Nanobody design against ribonuclease VapC

The target is ribonuclease VapC from Rhodobacterales: MIILDTNVLSALRRTERAPQVARWLAAQEDAALRITSITIGEIERGIAMQERRDPQFAADLRQWIDRTMLLFGARILPFGADEARIWGRLSARLGHDGADLMIAACALSHDAVIATRNIADFAPTGARLVDPFAAVP

The starting nanobody, numbered sequentially along its chain: QVQLVESGGGLVQAGGTLKLSCAASGSISNDNRMAWYRQAPGKQRELVASILLLDVKVYADSVKGRFTISKDNAENTLYLRMNSLKPEDTAVYYCKATILRSGRSYDYWGQGTQVTVSS

A model of the two together, with the target as the first chain:
């Protein structure tokens, strides 16, 4: 089970700028891929911030996230009570409450790997990590 | 069930162009993986190009810049446009679809179409 963080998922929208991510994705089984409900929330926040300044771009992102949610379906991991307990312990230990800790809580709850560019941000959580951007192009 | 039928192969001179088609019957969503593979005589089948989830495209290094994979979702058809063909591109070309259903992946293969590039 591999959880795509928000940066990795967003990179799939324009892989010509990150061909190593496309190559990494080709080596994965689609059945093993997950995203979290937290990532959906982060993308929705980004859409809302864009609506006034670039309404066409916000509309394009909304179409893309709607399609992404249909694709993933049951592979969108919820943030439930088990994840919330892990998140609370992480937050207390690490001294912050950011969305990365919620994603890490989902990963720890499922014993999943996080695919992320932000290795340094996730490393203190103890989650297993892979960086698709570090693959040779 | 999914059935895949390739067409568009043939004999072409080096430097020429061909466009392969793979017509799919049955349920194929826009988000299933589809790919072109090829097998030359005496060699193992190799990946040529893929369309992955969210329309992410990947090419083998040997064909990058010369071949273009595309999909027409309304016609349920996968394409491979092959430009600047070389004798080493001579092979049987196969269409593949990978369908994700109930957490399991199912692979379907076409029968293949022959491409022959003469020098």
């Amino acid at each position: 089970m591999i959880i795509l963080d928000t940066n990795v998922l967003s990179a799939l929208r324009r892989t010509e700028r990150a061909p190593q991510v496309a190559r990494w994705l080709a080596a994965q089984e689609d059945a093993a891929l997950r995203i979290t409900s937290i990532t959906i929330g982060e993308i929705e926040r980004g859409i809302a911030m864009q609506e006034r300044r670039d309404p066409q771009f916000a509309a394009d992102l909304r179409q893309w996230i709607d399609r992404t949610m249909l694709l993933f379906g049951a592979r969108i991991l919820p943030f439930g009570a088990d994840e919330a307990r892990i998140w609370g312990r992480l937050s207390a230990r690490l001294g912050h409450d950011g969305a990365d800790l919620m994603i890490a809580a989902c990963a720890l709850s499922h014993d999943a790997v996080i695919a992320t560019r932000n290795i340094a941000d996730f490393a203190p959580t103890g989650a297993r990590l892979v960086d698709p951007f570090a693959a040779v192009p | 069930q999914v059935q895949l039928v390739e067409s568009g192969g043939g004999l072409v001179q080096a430097g020429g162009t061909l466009k392969l088609s793979c017509a799919a019957s049955g349920s194929i969503s826009n988000d299933n993986r589809m790919a072109w593979y090829r097998q030359a005589p005496g060699k193992q089948r190799e990946l040529v190009a893929s369309i992955l989830l969210l329309d992410v495209k990947v090419y083998a290094d040997s064909v990058k810049g010369r071949f273009t994979i595309s999909k027409d979702n309304a016609e349920n058809t996968l394409y491979l446009r092959m430009n600047s063909l070389k004798p080493e591109d001579t092979a049987v070309y196969y269409c593949k679809a990978t369908i994700l259903r109930s957490g399991r992946s199912y692979d379907y293969w076409g029968q293949g179409t022959q491409v022959t590039v003469s020098s």

All structures and effects described here are computed predictions, and none has been checked by experiment.

1. The starting nanobody is the baseline. What happens when it receives R33Y in CDR1 together with L52K and V56P in CDR2? Prediction: The combination is strongly deleterious, and no reliable complex emerges. In the baseline, binder R33 hydrogen-bonds to the backbone of target L25, A26 and Q28 and forms a salt bridge with target D30. Binder L52 rests on target L25 and A26, and binder V56 on target L12, T15, A22 and L25. Tyrosine cannot replace the salt bridge, lysine brings a charge to a nonpolar surface, and proline restricts the backbone. Any of these could be responsible.

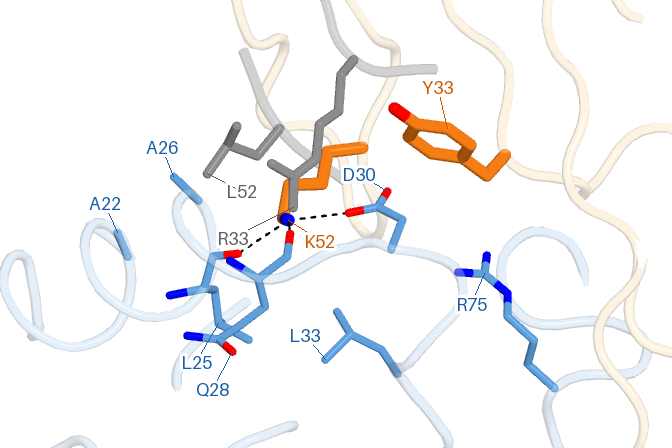
L52K and R33Y near target L25, A26, Q28 and D30, with old side chains in gray, new ones in orange and target residues in blue. The close-ups each come from a single predicted structure, whose polar contacts are dashed; a bond that most other predictions lack is treated as absent in the text.

2. How does the baseline respond to D31S in CDR1 and L100F in CDR3? Prediction: This pair is deleterious. Binder D31 forms a salt bridge with target R67 and leans on target L71, whereas the small, uncharged serine makes no lasting contact. Binder L100 lies against target D30, A31 and R75, but phenylalanine only grazes A31, so a larger hydrophobic group does not necessarily cover more surface. Binder L53 also loses target L71. The cost may be shared between the mutations.

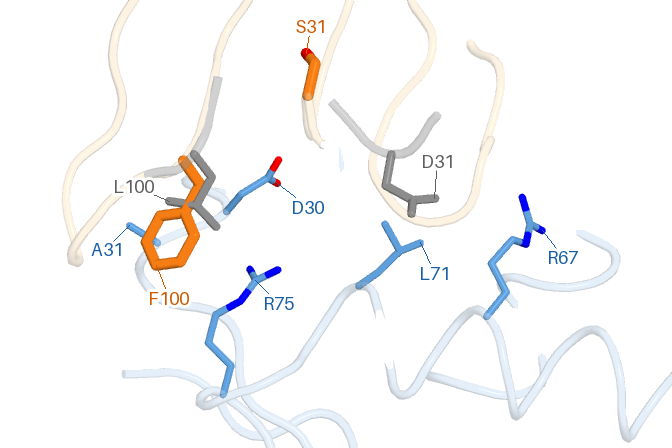
L100F and D31S with target D30, A31, R67, L71 and R75.

3. What is the effect of L52V, V56L and K57V, all in CDR2? Prediction: The effect is deleterious, and the nanobody docks differently. Binder residues 52 and 56 leave the patch around target A22 and L25: V52 now meets target I86, and L56 meets target R85, I86 and R89. Binder K57 only brushes target A22, and its replacement has no steady partner. The swaps at 52 and 56 preserve hydrophobicity while changing length and branching, which suggests that shape matters on the original patch.

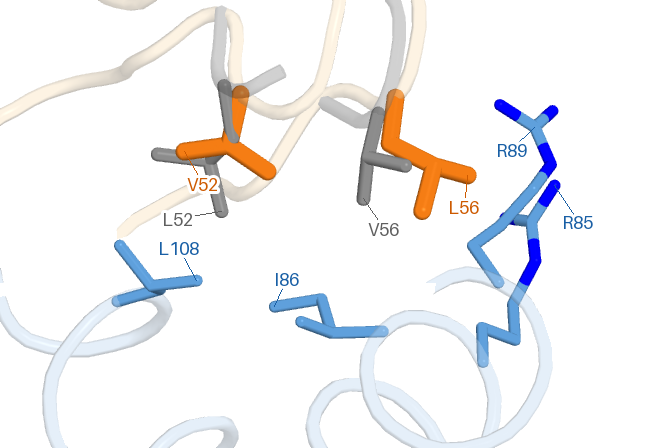
V56L and L52V beside target R85, I86 and R89, with the old binder laid onto the new pose.

4. Suppose the baseline takes R33K, L53S and L100P, one mutation in each CDR. How does it fare? Prediction: The design is strongly deleterious, with no dependable docking arrangement. Lysine keeps the charge of binder R33 but lacks the broad guanidinium group that can donate hydrogen bonds in several directions. Serine removes the nonpolar side chain with which binder L53 covers target L25 and L71. Proline shortens the reach of binder residue 100 toward target D30, A31 and R75 and may reshape CDR3. Their separate effects are unknown.

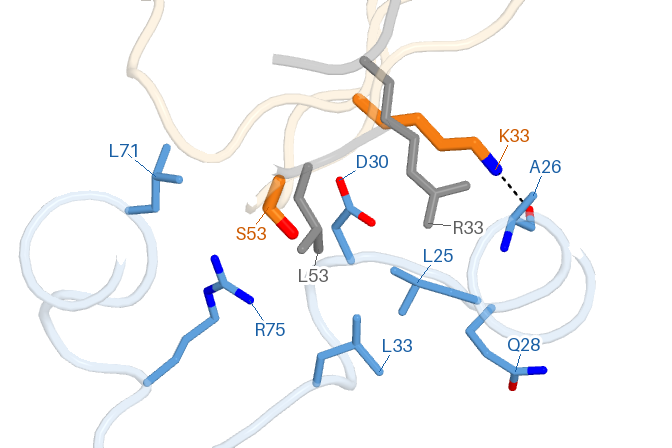
R33K and L53S with target L25, A26, Q28, D30 and L71.

5. What follows from combining L52M and L53I in CDR2 with L100N in CDR3? Prediction: Together they are deleterious. Binder M52 keeps leucine's contacts with target L25 and A26. Binder I53 stays on target L25 but exchanges L71 for F72, and binder N100 retains target A31 while losing D30 and R75. As in design 2, a setback accompanies both the replacement of L100 and the separation of residue 53 from target L71, so either could be the cause.

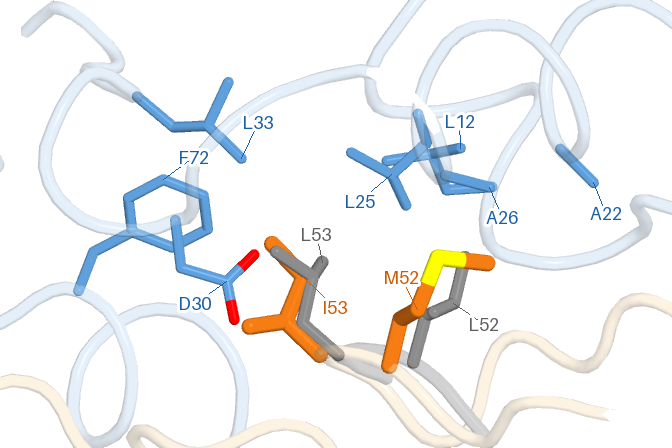
L53I and L52M with target L25, A26 and F72.

6. How do the CDR2 mutations L53M, L54F and V56I compare with the baseline? Prediction: They are beneficial as a set. Binder M53 keeps target L25 and L71 and also reaches F72. Binder F54 preserves leucine's contacts with target L12, T68 and L71 and adds L9 and W64. Binder I56 remains on target L12, T15 and A22, although it gives up L25. A flexible methionine and a broad aromatic ring plausibly cover these largely nonpolar helical surfaces more fully, but no mutation can be credited individually. All three are carried forward as the new baseline.

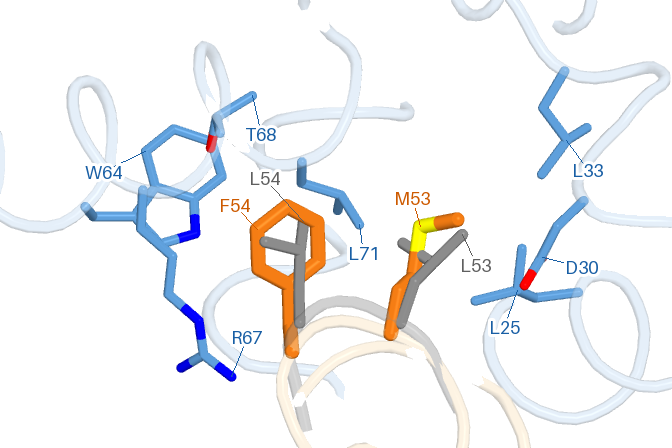
L54F and L53M against target L25, W64, T68 and L71.

7. What do L52A in CDR2 and G103E in CDR3 do to this baseline? Prediction: The pair is strongly deleterious. Binder A52 still meets target A26 but no longer L25. Binder E103, like the glycine before it, only skims target A31, and now skims R34 too. Other contacts shift: binder M53 loses target L25 and gains D30, binder F54 picks up target L25 and F72, binder I56 loses target L12, and the salt bridge from binder D31 to target R67 breaks. L52 may therefore help seat its neighbors, though losing a flexible glycine or adding a charge could also contribute.

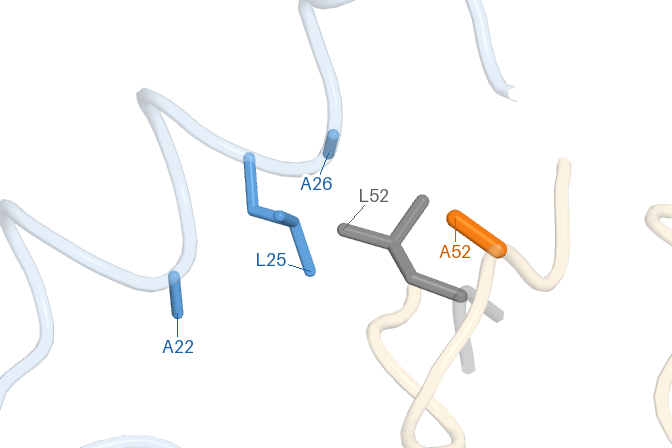
L52A beside target A22, L25 and A26.

8. What is expected of G103L and S105N, both in CDR3? Prediction: The outcome is neutral. Binder G103 and S105 have only glancing contact with target A31, and S105 also with target E29. The new L103 lies against target A74 and R75, while N105 rests on target A31 and hydrogen-bonds to its backbone. These additions bring no net gain, perhaps because ordering a loop and displacing water offset them. The baseline is unchanged.

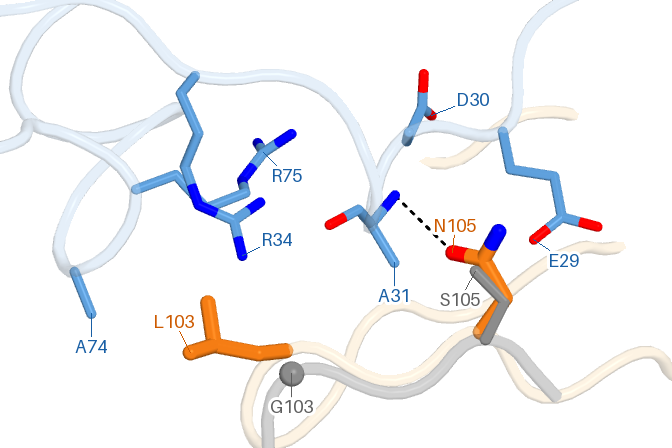
S105N and G103L with target E29, A31, A74 and R75.

9. How does a design carrying F54V and Y59R in CDR2 perform? Prediction: The change is strongly deleterious, and the nanobody cannot be placed with confidence. Valine is much shorter than binder F54 and probably cannot fill its place among target L9, L12, W64, T68 and L71. Binder Y59 has only slight contact with target R23, but an arginine there could repel it. Lost packing and charge repulsion are both possible explanations.

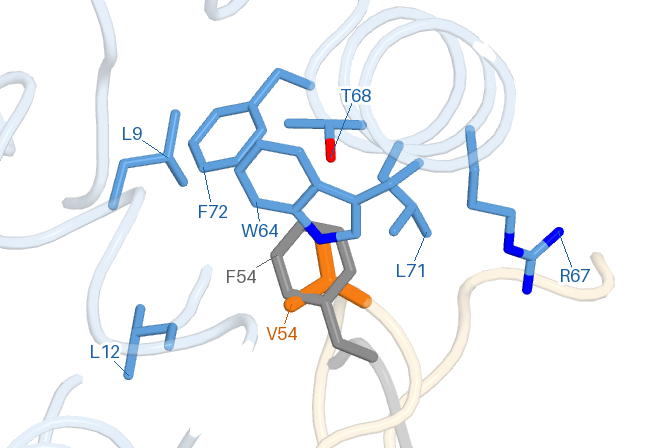
F54V with target L9, L12, W64, T68 and L71.

10. What if F54L restores the starting residue in CDR2 while D107N removes a charge from CDR3? Prediction: This design is neutral and is not carried forward. Binder L54 rests on target R67 and L71, giving up the ring's contacts with target L9, L12, W64 and T68. Neither aspartate nor asparagine at binder position 107 contacts the target consistently. The contacts do not explain why so much lost packing costs nothing overall. Unless D107N compensates, phenylalanine is not essential to the gain in design 6.

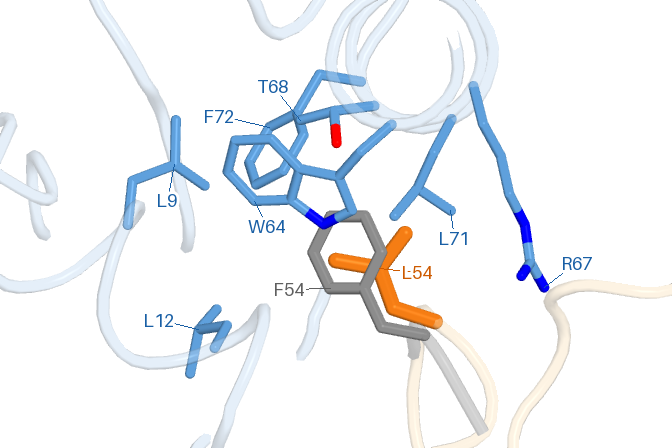
F54L with target L12, W64, R67, T68 and L71.

11. Where do the CDR3 mutations T98S and S105T leave the design? Prediction: Their combined effect is neutral, so the baseline stands. Binder residue 98 has no steady target partner before or after. Binder T105 replaces serine's light touch on target E29 and A31 with a hydrogen bond to E29. Such a bond competes with water, which may be why it adds so little.

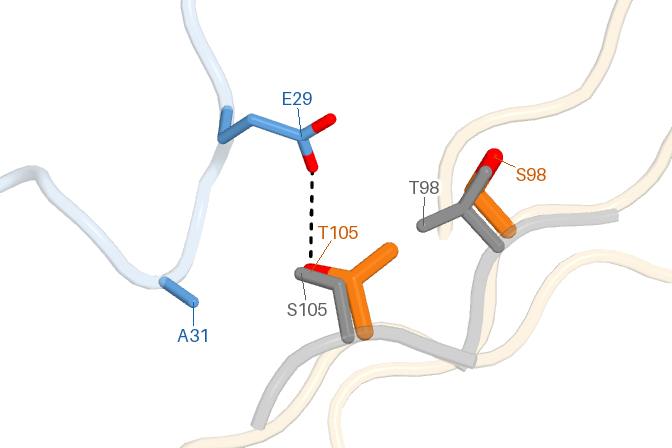
S105T and T98S with target E29 and A31.

12. What results from S105D and D107H in CDR3? Prediction: The pair is beneficial. Binder D105 settles against target D30 and A31 and hydrogen-bonds to the backbone of both, a closer engagement than serine's. Binder H107 just reaches target E29, where aspartate had no stable contact. The price is a negative charge at 105 close to the acidic target E29 and D30. The backbone bonds may outweigh that repulsion, and removing the charge at 107 may ease it, but the mutations are not tested separately. Both join the baseline.

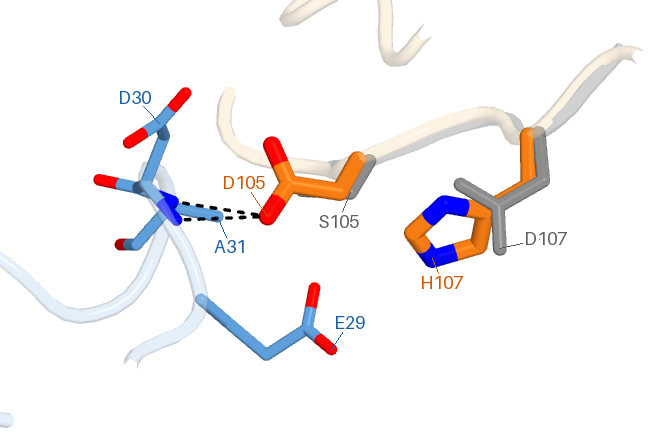
S105D and D107H beside target E29, D30 and A31.

13. How is this baseline affected by F54Y and I56V in CDR2 plus D105R in CDR3? Prediction: The result is strongly deleterious, with no credible binding pose. Tyrosine adds a polar hydroxyl to the binder ring that now sits on target L12, W64, T68 and L71. Valine trims binder residue 56 against target L12, T15 and A22, although the starting design accommodates it. Arginine at 105 looks complementary to target E29 and D30, yet its side chain cannot accept backbone hydrogen bonds as aspartate's can. The hydroxyl and the arginine are the likelier causes, and matching charge does not rescue this combination.

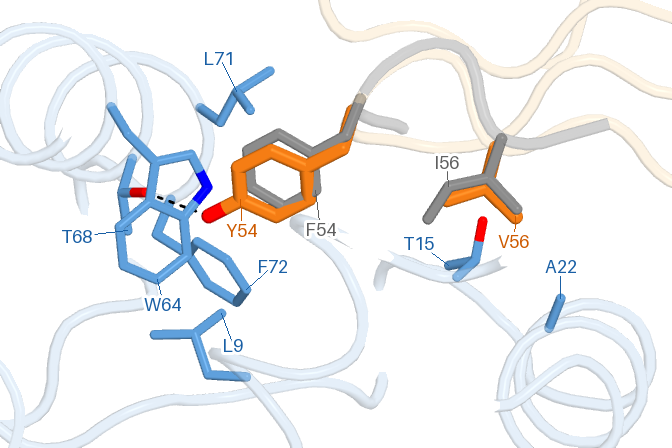
F54Y and I56V with target T15, A22, W64, T68 and L71.

14. What comes of D31N in CDR1, F54L in CDR2 and D105L in CDR3? Prediction: These mutations are strongly deleterious together. Binder D31, which in this baseline rests on target L71 without the earlier salt bridge, keeps that contact as asparagine and adds a hydrogen bond to the L71 backbone. Binder L54 retains only target L71. Binder L105 lies on target E29 and A31 but loses the backbone hydrogen bonds. Elsewhere, binder M53 gains target L33 and binder L100 loses target R75. Since F54L is tolerated in design 10, suspicion falls on D105L, though D31N or the combination could be responsible.

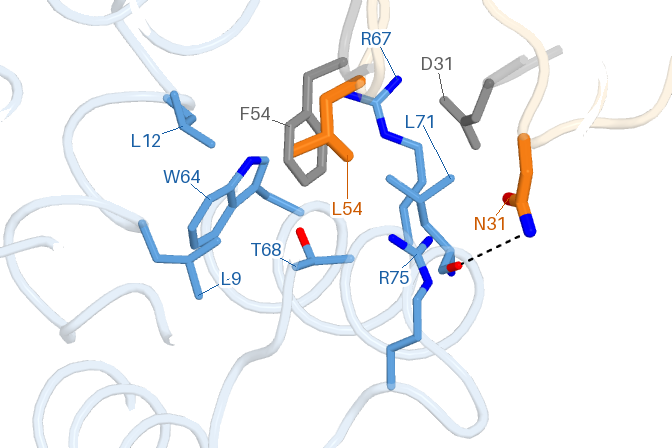
F54L and D31N with target L12, W64, R67, T68 and L71.

15. What is the consequence of F54G in CDR2 with G103Y and H107Y in CDR3? Prediction: The set is strongly deleterious and yields no trustworthy complex. Glycine removes the entire side chain that binder F54 places against target L12, W64, T68 and L71. The tyrosines add bulk where binder G103 and H107 only brush target A31 and E29, respectively. Because position 103 accepts leucine in design 8, the emptied space at 54 is a plausible cause, but the tyrosines cannot be excluded.

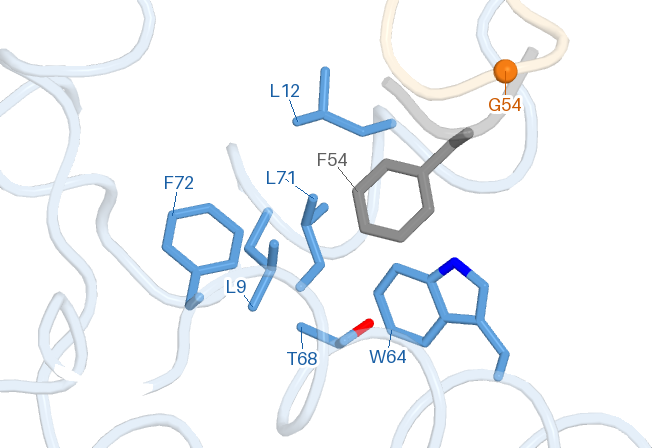
F54G with target L12, W64, T68 and L71, with the variant laid onto the earlier design's pose.

The best design overall is design 12, which carries L53M, L54F, V56I, S105D and D107H. It is predicted to be a large improvement on the start, and its interface is modelled with confidence.

Its sequence is: QVQLVESGGGLVQAGGTLKLSCAASGSISNDNRMAWYRQAPGKQRELVASILMFDIKVYADSVKGRFTISKDNAENTLYLRMNSLKPEDTAVYYCKATILRSGRDYHYWGQGTQVTVSS

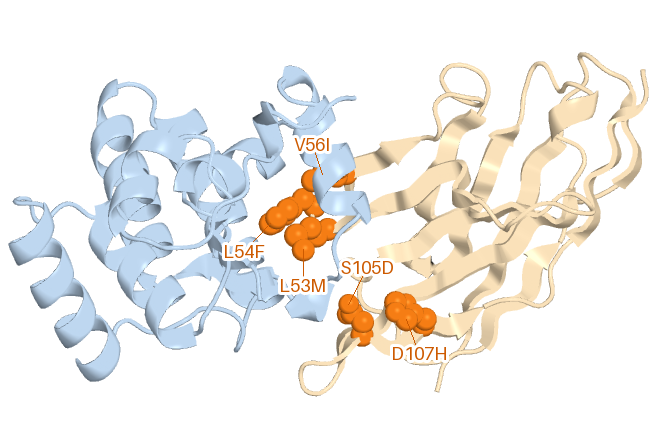
The whole final complex, with the target in pale blue, the binder in pale orange and the side chains that differ from the start as orange spheres.

For this target, the predictions favor a hydrophobic CDR2 fitted to the helices. Binder L52 covers target L25 and A26, M53 reaches target L25, L71 and F72, I56 lies on target L12, T15 and A22, and V58 rests on target A22 and A26. Position 54 suits a sizeable nonpolar side chain: phenylalanine spans target L12, W64, T68 and L71, and leucine can be tolerated.

Around that core, the predictions favor arginine at binder position 33, which bonds to the backbone of target L25, A26 and Q28 and pairs with target D30. They also favor aspartate at 105, bonded to the backbone of target D30 and A31 and accompanied by histidine at 107. Binder L100 against target A31 and R75 and binder D31 against target L71 are worth keeping, and framework D61 adds a salt bridge to target R23.

The predictions argue against shrinking or charging binder residue 52, putting glycine, valine or tyrosine at 54, introducing proline at 56 or 100, and replacing R33 or D105. Each warning comes from mutations made in combination, so it is a guide to the whole interface more than a verdict on one residue.